# Designing a nanobody against Death on curing protein

Target, Death on curing protein from Granulicella: MIWRFLTVENIIALQAEQIDLYGGSHGLRDFGLLESAVSRAKNKVNYEPDATVPQVAASLSWGLVKNHAFIDGNKRIGLVSLIVFLGANGYRSVKSPMEESAMVLRAAASEITEDEWTAWVERSVAPLA

Starting nanobody, numbered sequentially rather than by an antibody scheme: QVQLVQSGGGLVQAGGSLRLSCAASVRLPSNWNMGWYRQAPGKQRELVADIISSFIKFYADSGKGRFTISRDNAKNTVYLQMNRLKPEDTAVYYCHAVNPMAGGVEAWGQGTQVTVSS

The two are predicted to dock like this:
């Protein structure tokens, strides 16, 4: 399996793009929290050789939502980064944007655990053709 | 229905350059994965490069350092700049676009022949 990881610079650019398109405040609150969230993907692959693409994507997105490294759009970037990571690694979402937004909100509000988030992501994807 | 129209192929001497273009018939949101595949006679189709938005880029080892993918979202067009071409780059190059969201729509271009003579 050849993994394709998103960089800190990729995530910063994605957040800026989301703010430009849909509004909100630009800005990174804490670089260390961002780096920590982004590193979850590579760390999971390195330490868990049986990790699947949906599981790694879930770990990345969870970290981005919960670490809250940006001034604005942390839920939004968590979801966008999930979708982008999945697509880069041969998967697509099969859930509506409405359901995706609802689940990200629950994750941000601590209404579900990381394990529950991961299980939802696993049920929410299919391989690209 | 998304249609991808390719241009820019042809015959070139080894060491030369070509730029492939692929225009979509409708606006594609920036989160679509767009890219280039190639297929030489008798071989499986292989990924060359892909891009998400204008700034997330991935390259296959065969073209890394020689090929550059770019995307102009305003023109709905993806480009592949191929430099220092080698005879082993000879193939039909296909543009590809896929929506990673629900619905999973994908499209392929018609193919563009690239021939690199030694």
């Amino acid at each position: 399996m050849i993994w394709r990881f998103l960089t800190v610079e990729n995530i910063i650019a994605l957040q800026a793009e989301q703010i430009d398109l849909y509004g909100g405040s630009h800005g990174l609150r804490d670089f260390g929290l961002l780096e920590s969230a982004v590193s979850r993907a590579k760390n999971k692959v390195n330490y868990e050789p049986d990790a699947t693409v949906p599981q790694v994507a879930a770990s990345l997105s969870w970290g981005l939502v919960k670490n809250h490294a940006f001034i604005d759009g942390n839920k939004r970037i968590g979801l966008v980064s999930l979708i982008v990571f999945l697509g880069a690694n041969g998967y697509r979402s099969v859930k509506s944007p409405m359901e995706e937004s609802a689940m990200v909100l629950r994750a941000a509000a601590s209404e579900i655990t990381e394990d529950e988030w991961t299980a939802w992501v696993e049920r929410s994807v299919a391989p690209l053709a | 229905q998304v249609q991808l129209v390719q241009s820019g192929g042809g015959l070139v001497q080894a060491g030369g350059s070509l730029r492939l273009s692929c225009a979509a018939s409708v606006r594609l949101p920036s989160n679509w994965n767009m890219g280039w595949y190639r297929q030489a006679p008798g071989k499986q189709r292989e990924l060359v490069a892909d891009i998400i938005s204008s700034f997330i880029k991935f390259y296959a080892d065969s073209g890394k350092g020689r090929f550059t993918i770019s995307r102009d979202n305003a023109k709905n067009t993806v480009y592949l700049q191929m430099n220092r071409l080698k005879p082993e780059d000879t193939a039909v190059y296909y543009c590809h676009a896929v929506n990673p969201m629900a619905g999973g729509v994908e499209a392929w271009g018609q193919g563009t022949q690239v021939t690199v003579s030694s």

All structures and binding effects described here were predicted by computer, and none was measured in a lab.

## I52M

Predicted affinity fell sharply with I52M, a change in the nanobody's CDR2 loop. The original isoleucine rested against V84 on a target helix. Methionine is also hydrophobic, but its longer, more flexible chain may have fit less well. The design had no reliable binding pose in which to check that idea, and the starting nanobody remained the parent sequence.

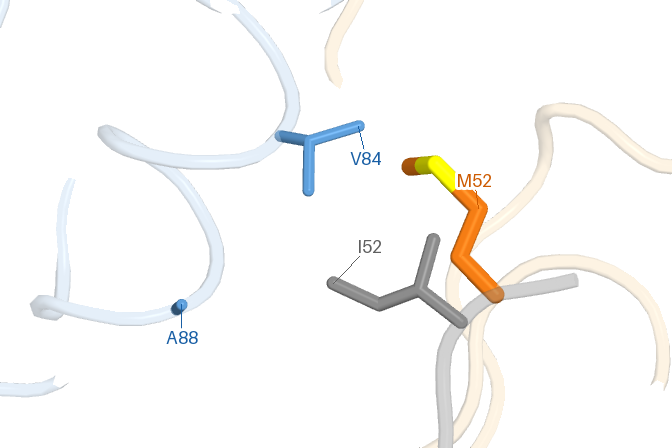
I52M beside target V84 and A88, with the old side chain in gray, the new one in orange and target residues in blue. Dashes in these pictures mark polar contacts in a single prediction; the discussion ignores those that don't recur across predictions.

## I52F

Placing an aromatic ring at the same position, I52F, made predicted binding weaker. Phenylalanine kept the contact with target V84 and reached G87 and A88 as well. In the nanobody's CDR3 loop, however, V98 lost target L128 and A102 lost target V94. The ring may have made room for itself at that loop's expense, and I52 stayed.

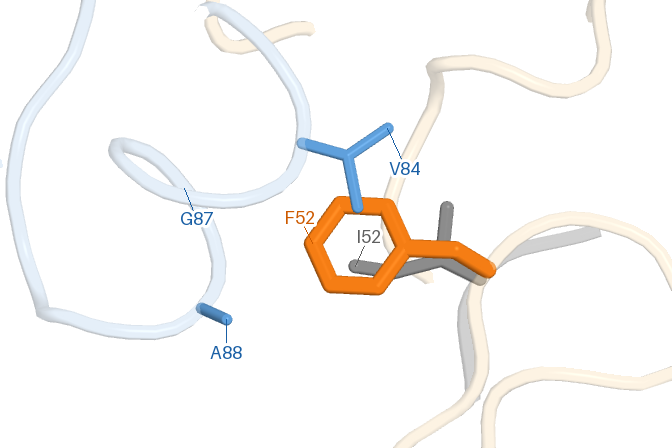
I52F with target V84, G87 and A88.

## S53T

S53T, also in CDR2, was computed to be unfavorable and was dropped. Serine had hydrogen-bonded to E17 on a target helix, whereas threonine only leaned against it, and nanobody A102 lost touch with target K95. Threonine retains a hydroxyl group, so its extra methyl was the likely source of trouble.

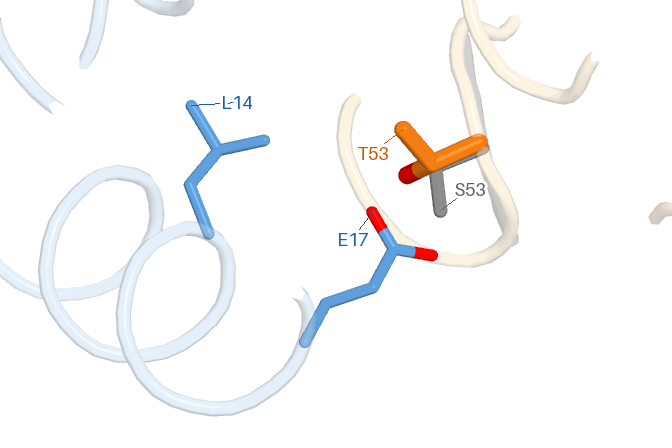
S53T near target L14 and E17.

## I56T

The CDR2 change I56T was predicted to diminish binding greatly. Isoleucine had nestled among target L6, N10 and L14, while the threonine design could not be placed on the target with confidence. A shorter, polar side chain is plausibly a poor partner for those leucines. The parent sequence kept I56.

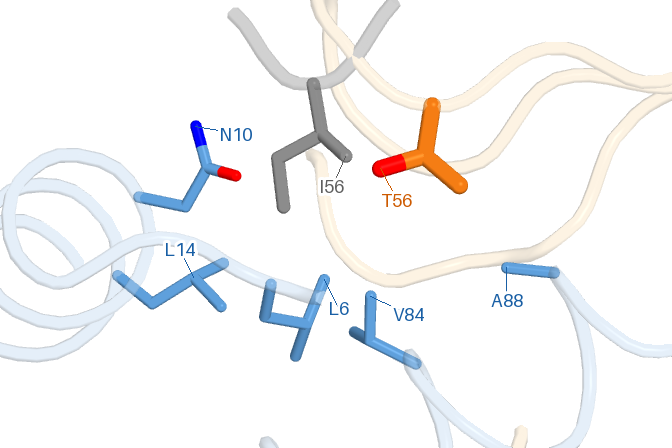
I56T among target L6, N10, L14, V84 and A88.

## D50G

With D50G, predicted affinity was much lower. This CDR2 aspartate had formed a salt bridge with R4 in a target loop. Glycine removed the negative charge and may also have loosened the backbone. No dependable pose emerged, and the change was discarded.

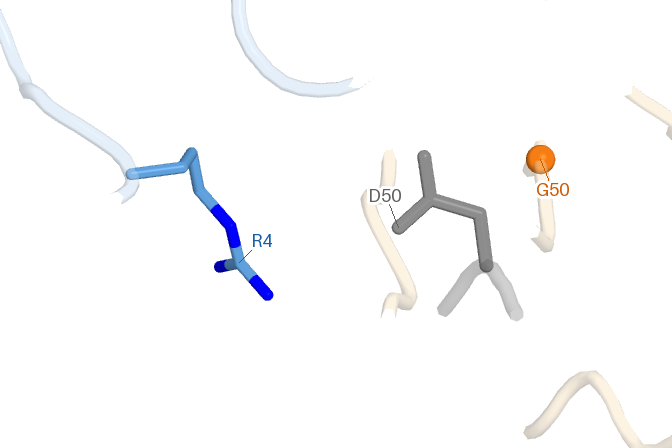
D50G opposite target R4.

## D50S

D50S made predicted binding far weaker and was set aside. Serine is polar but uncharged, and it held no lasting contact with target R4 or anything else on the target. CDR3 was affected too: nanobody G103 gained a backbone hydrogen bond to target R92, but nanobody A102 lost its backbone bond to target S93 and its contacts with V94 and K95. The salt bridge may therefore help position the whole nanobody.

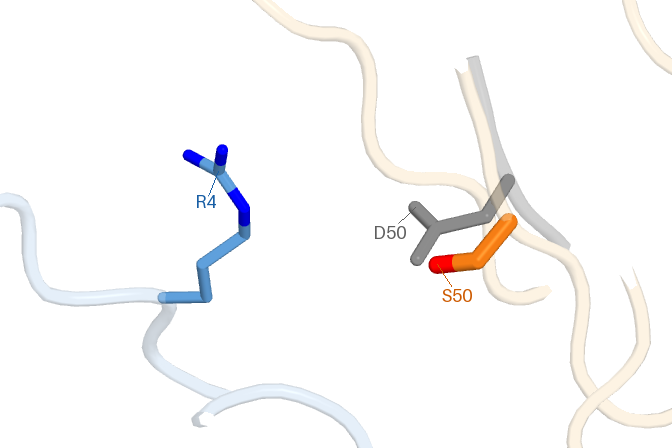
D50S with target R4.

## F55Y

Adding a hydroxyl in CDR2 through F55Y was computed to be strongly unfavorable. Phenylalanine had lain across A13, L14 and E17 on a target helix. The hydroxyl might have been crowded or costly to bury there, but without a trustworthy pose the cause remained uncertain. F55 was retained.

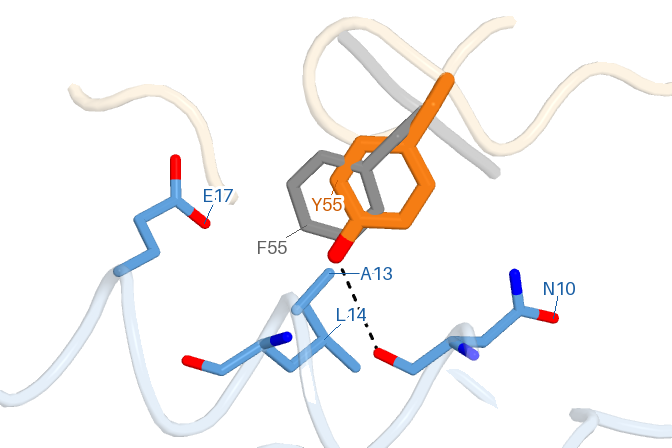
F55Y beside target N10, A13, L14 and E17.

## D50P

Predicted affinity fell steeply with D50P, so the aspartate stayed. Proline cannot form the salt bridge to target R4, and this design found no convincing pose. Flexible glycine, polar serine and rigid proline all fared badly, which pointed to the missing charge as their shared problem.

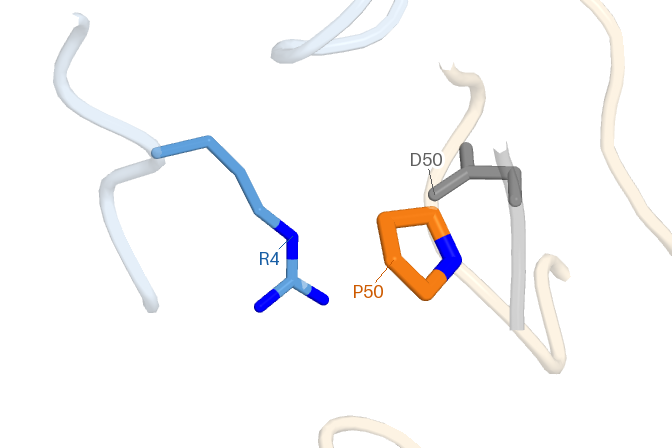
D50P near target R4.

## V98F

Predicted affinity rose with V98F in CDR3. Valine had touched L128 in a target loop, and phenylalanine kept that contact while extending to target G87. Glycine has no side chain, so it probably left an exposed patch of helix for the ring to cover. This design became the parent sequence.

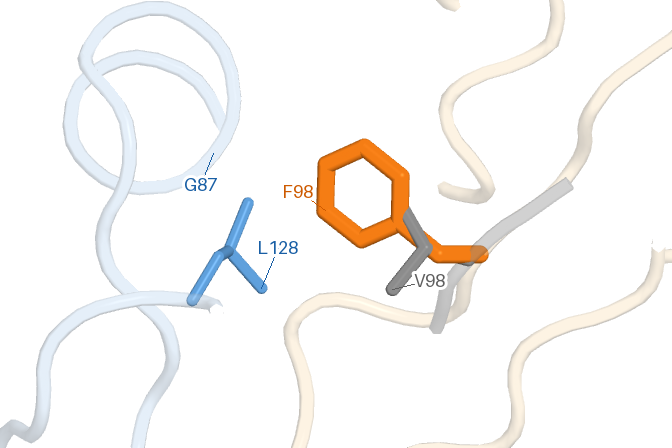
V98F with target G87 and L128.

## F55V

F55V was predicted to diminish binding relative to the new parent sequence and was not kept. Valine still met target A13 but no longer reached L14 or E17. Being hydrophobic was apparently insufficient here without the breadth of the phenyl ring.

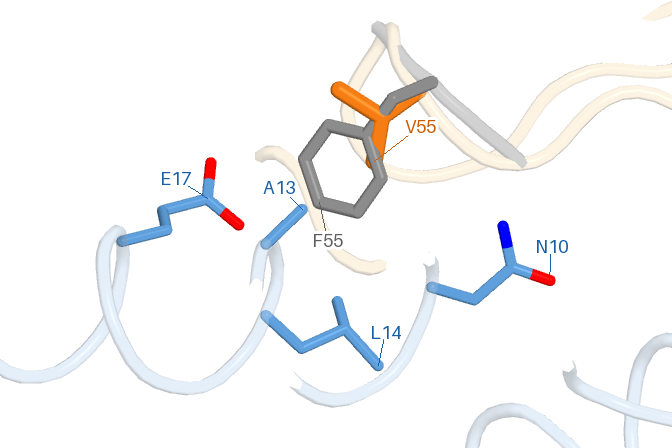
F55V alongside target N10, A13, L14 and E17.

## N99S

The CDR3 change N99S was computed to be favorable and joined V98F in the parent sequence. Asparagine had made no persistent contact with the target, and serine only grazed target R92. These contacts did not explain the gain, though a smaller residue may have helped the loop settle.

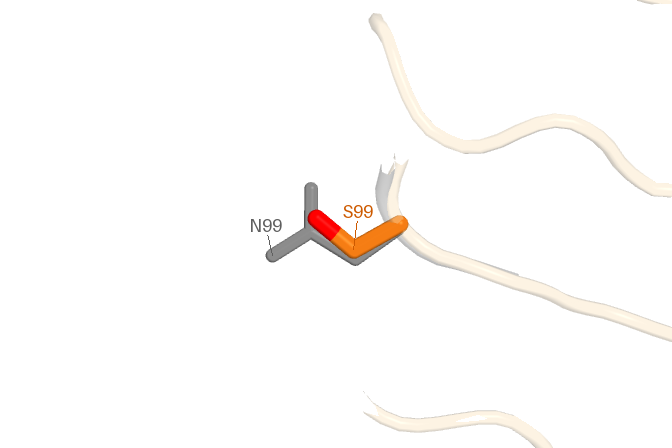
N99S, with no target residue near enough to be shown.

## S53A

S53A left predicted affinity about the same, and the parent sequence kept its serine. Alanine gave up the hydrogen bond to target E17 and merely brushed that residue, while nanobody F55 also lost contact with it. Set beside S53T, this suggested that small size mattered more at position 53 than the hydrogen bond.

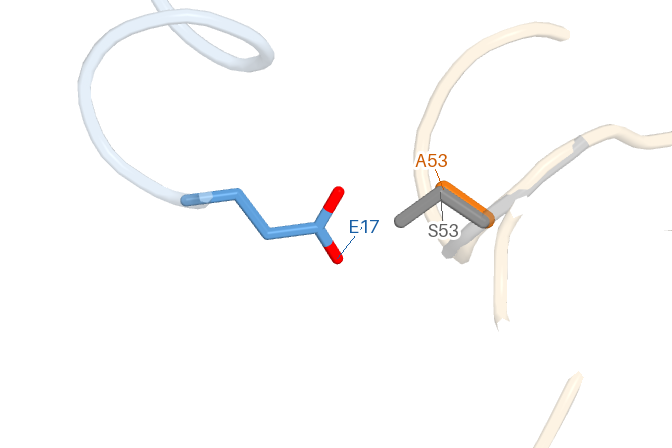
S53A next to target E17.

## P100L

Predicted binding was much weaker with P100L in CDR3. Proline had rested on target I83 and formed a backbone-to-backbone hydrogen bond with S93 in a target strand. Leucine spread over target I83, V84 and G87, but that bond disappeared, as did the contact between nanobody M101 and target I83. Proline probably held the loop in a shape suited to backbone pairing, and it was kept.

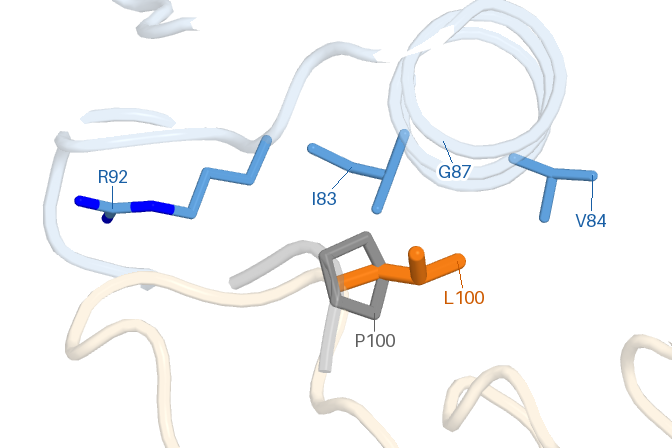
P100L with target I83, V84, G87 and R92.

## I56F

I56F lowered predicted affinity by a wide margin and was rejected. The ring kept target L6 but traded N10 and L14 for R4, F5, V84 and A88. Elsewhere, nanobody I52 gained target G87, and nanobody F55 gained target N10 while losing A13.

The salt bridge from nanobody D50 to target R4 also vanished, along with the hydrogen bond from nanobody S53 to target E17. The bulkier residue seemed to rearrange how CDR2 sat, at a cost the new packing could not repay.

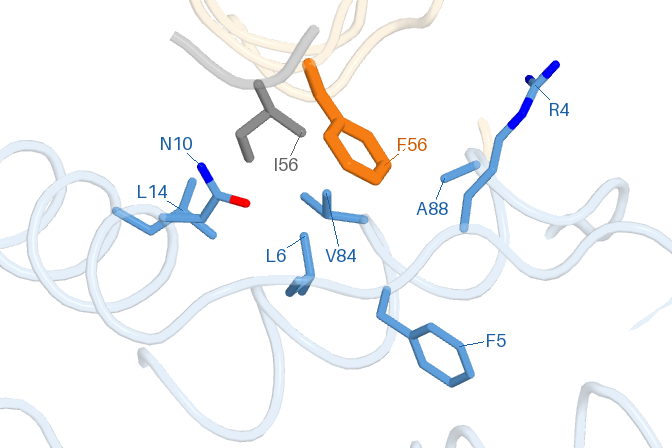
I56F among target R4, F5, L6, N10, L14, V84 and A88.

## N33S

In CDR1, N33S was computed to be unfavorable, so N33 remained. Asparagine had only skimmed target G87, and serine made no stable contact with the target. Losing so light a touch did not clearly account for the result.

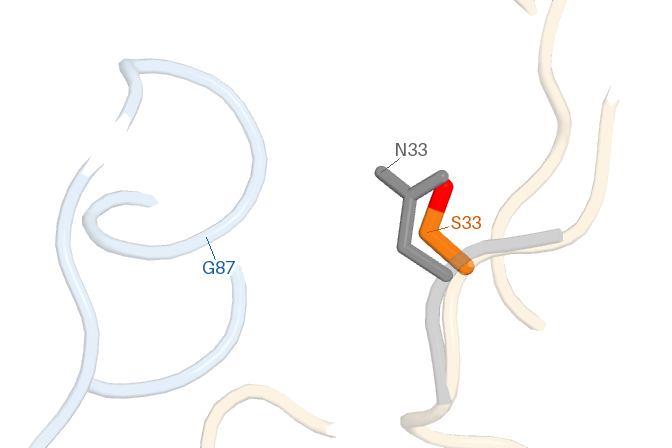
N33S near target G87.

## S53L

S53L was predicted to diminish binding severely and was left out. In place of serine's hydrogen bond to target E17, leucine made only glancing contact with target L14, E17 and V84. Nanobody S30 lost its own hydrogen bond to target E17, and nanobody I56 lost target L14. This fit the idea of a cramped site where extra bulk disturbs the neighbors.

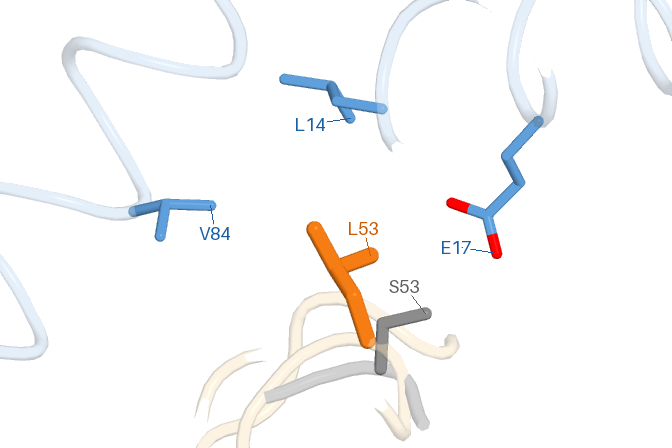
S53L beside target L14, E17 and V84.

## N31I

Predicted binding was stronger with the CDR1 change N31I, which was carried forward. Asparagine had no consistent partner on the target, whereas isoleucine settled against target V84, plausibly extending the hydrophobic patch that nanobody I52 already formed there. Nanobody F55 also gained a backbone hydrogen bond to target N10, although nanobody M101 lost its contact with target I83.

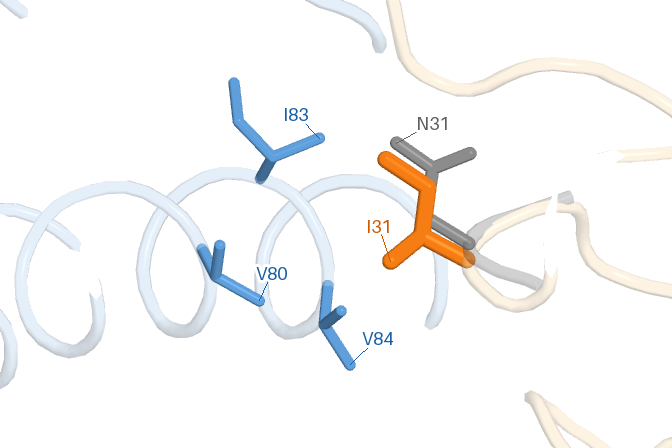
N31I with target V80, I83 and V84.

## N31I, V98F and N99S together

The best design combined N31I, V98F and N99S. Its predicted affinity was far higher than that of the starting nanobody, and its interface was modelled with confidence.

Final sequence: QVQLVQSGGGLVQAGGSLRLSCAASVRLPSIWNMGWYRQAPGKQRELVADIISSFIKFYADSGKGRFTISRDNAKNTVYLQMNRLKPEDTAVYYCHAFSPMAGGVEAWGQGTQVTVSS

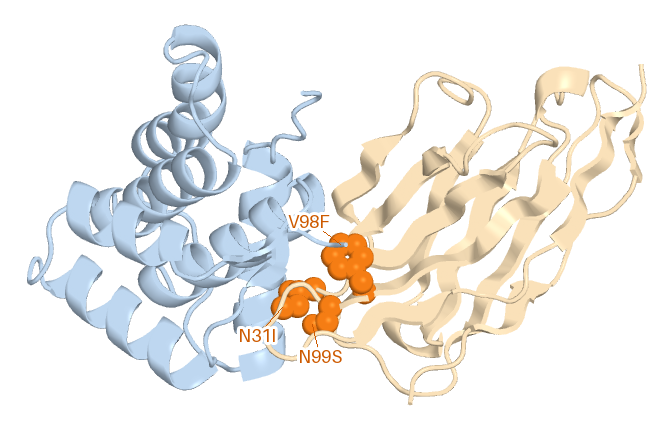
The whole final complex, with the target in pale blue, the nanobody in pale orange and the side chains changed by N31I, V98F and N99S as orange spheres.

## What this target wants from a binder

The predictions favored hydrophobic side chains of well-matched size against the target's helices. Nanobody I31 and I52 covered target V84, nanobody F55 spanned target A13, L14 and E17, and nanobody I56 fit against target L6, N10 and L14. A phenylalanine at nanobody position 98 bridged target G87 and L128. Nanobody F58 lay against target R4 and A88, though it was never varied.

Around that packing, the predictions favored a negatively charged aspartate at nanobody position 50 for target R4, and a small serine or alanine at position 53 beside target E17, which nanobody S30 also hydrogen-bonded. In CDR3, they favored serine over asparagine at 99 and proline over leucine at 100, with the backbones of nanobody P100 and A102 bonded to target S93.

The nanobody changes to avoid, by these predictions, were removing the charge at 50, enlarging 52, 53 or 56, making 55 or 56 more polar, shrinking 33 or 55, and putting leucine at 100. Extra hydrophobic contact was predicted to help when the salt bridge and backbone pairing survived and CDR3 kept most of its hold on the target.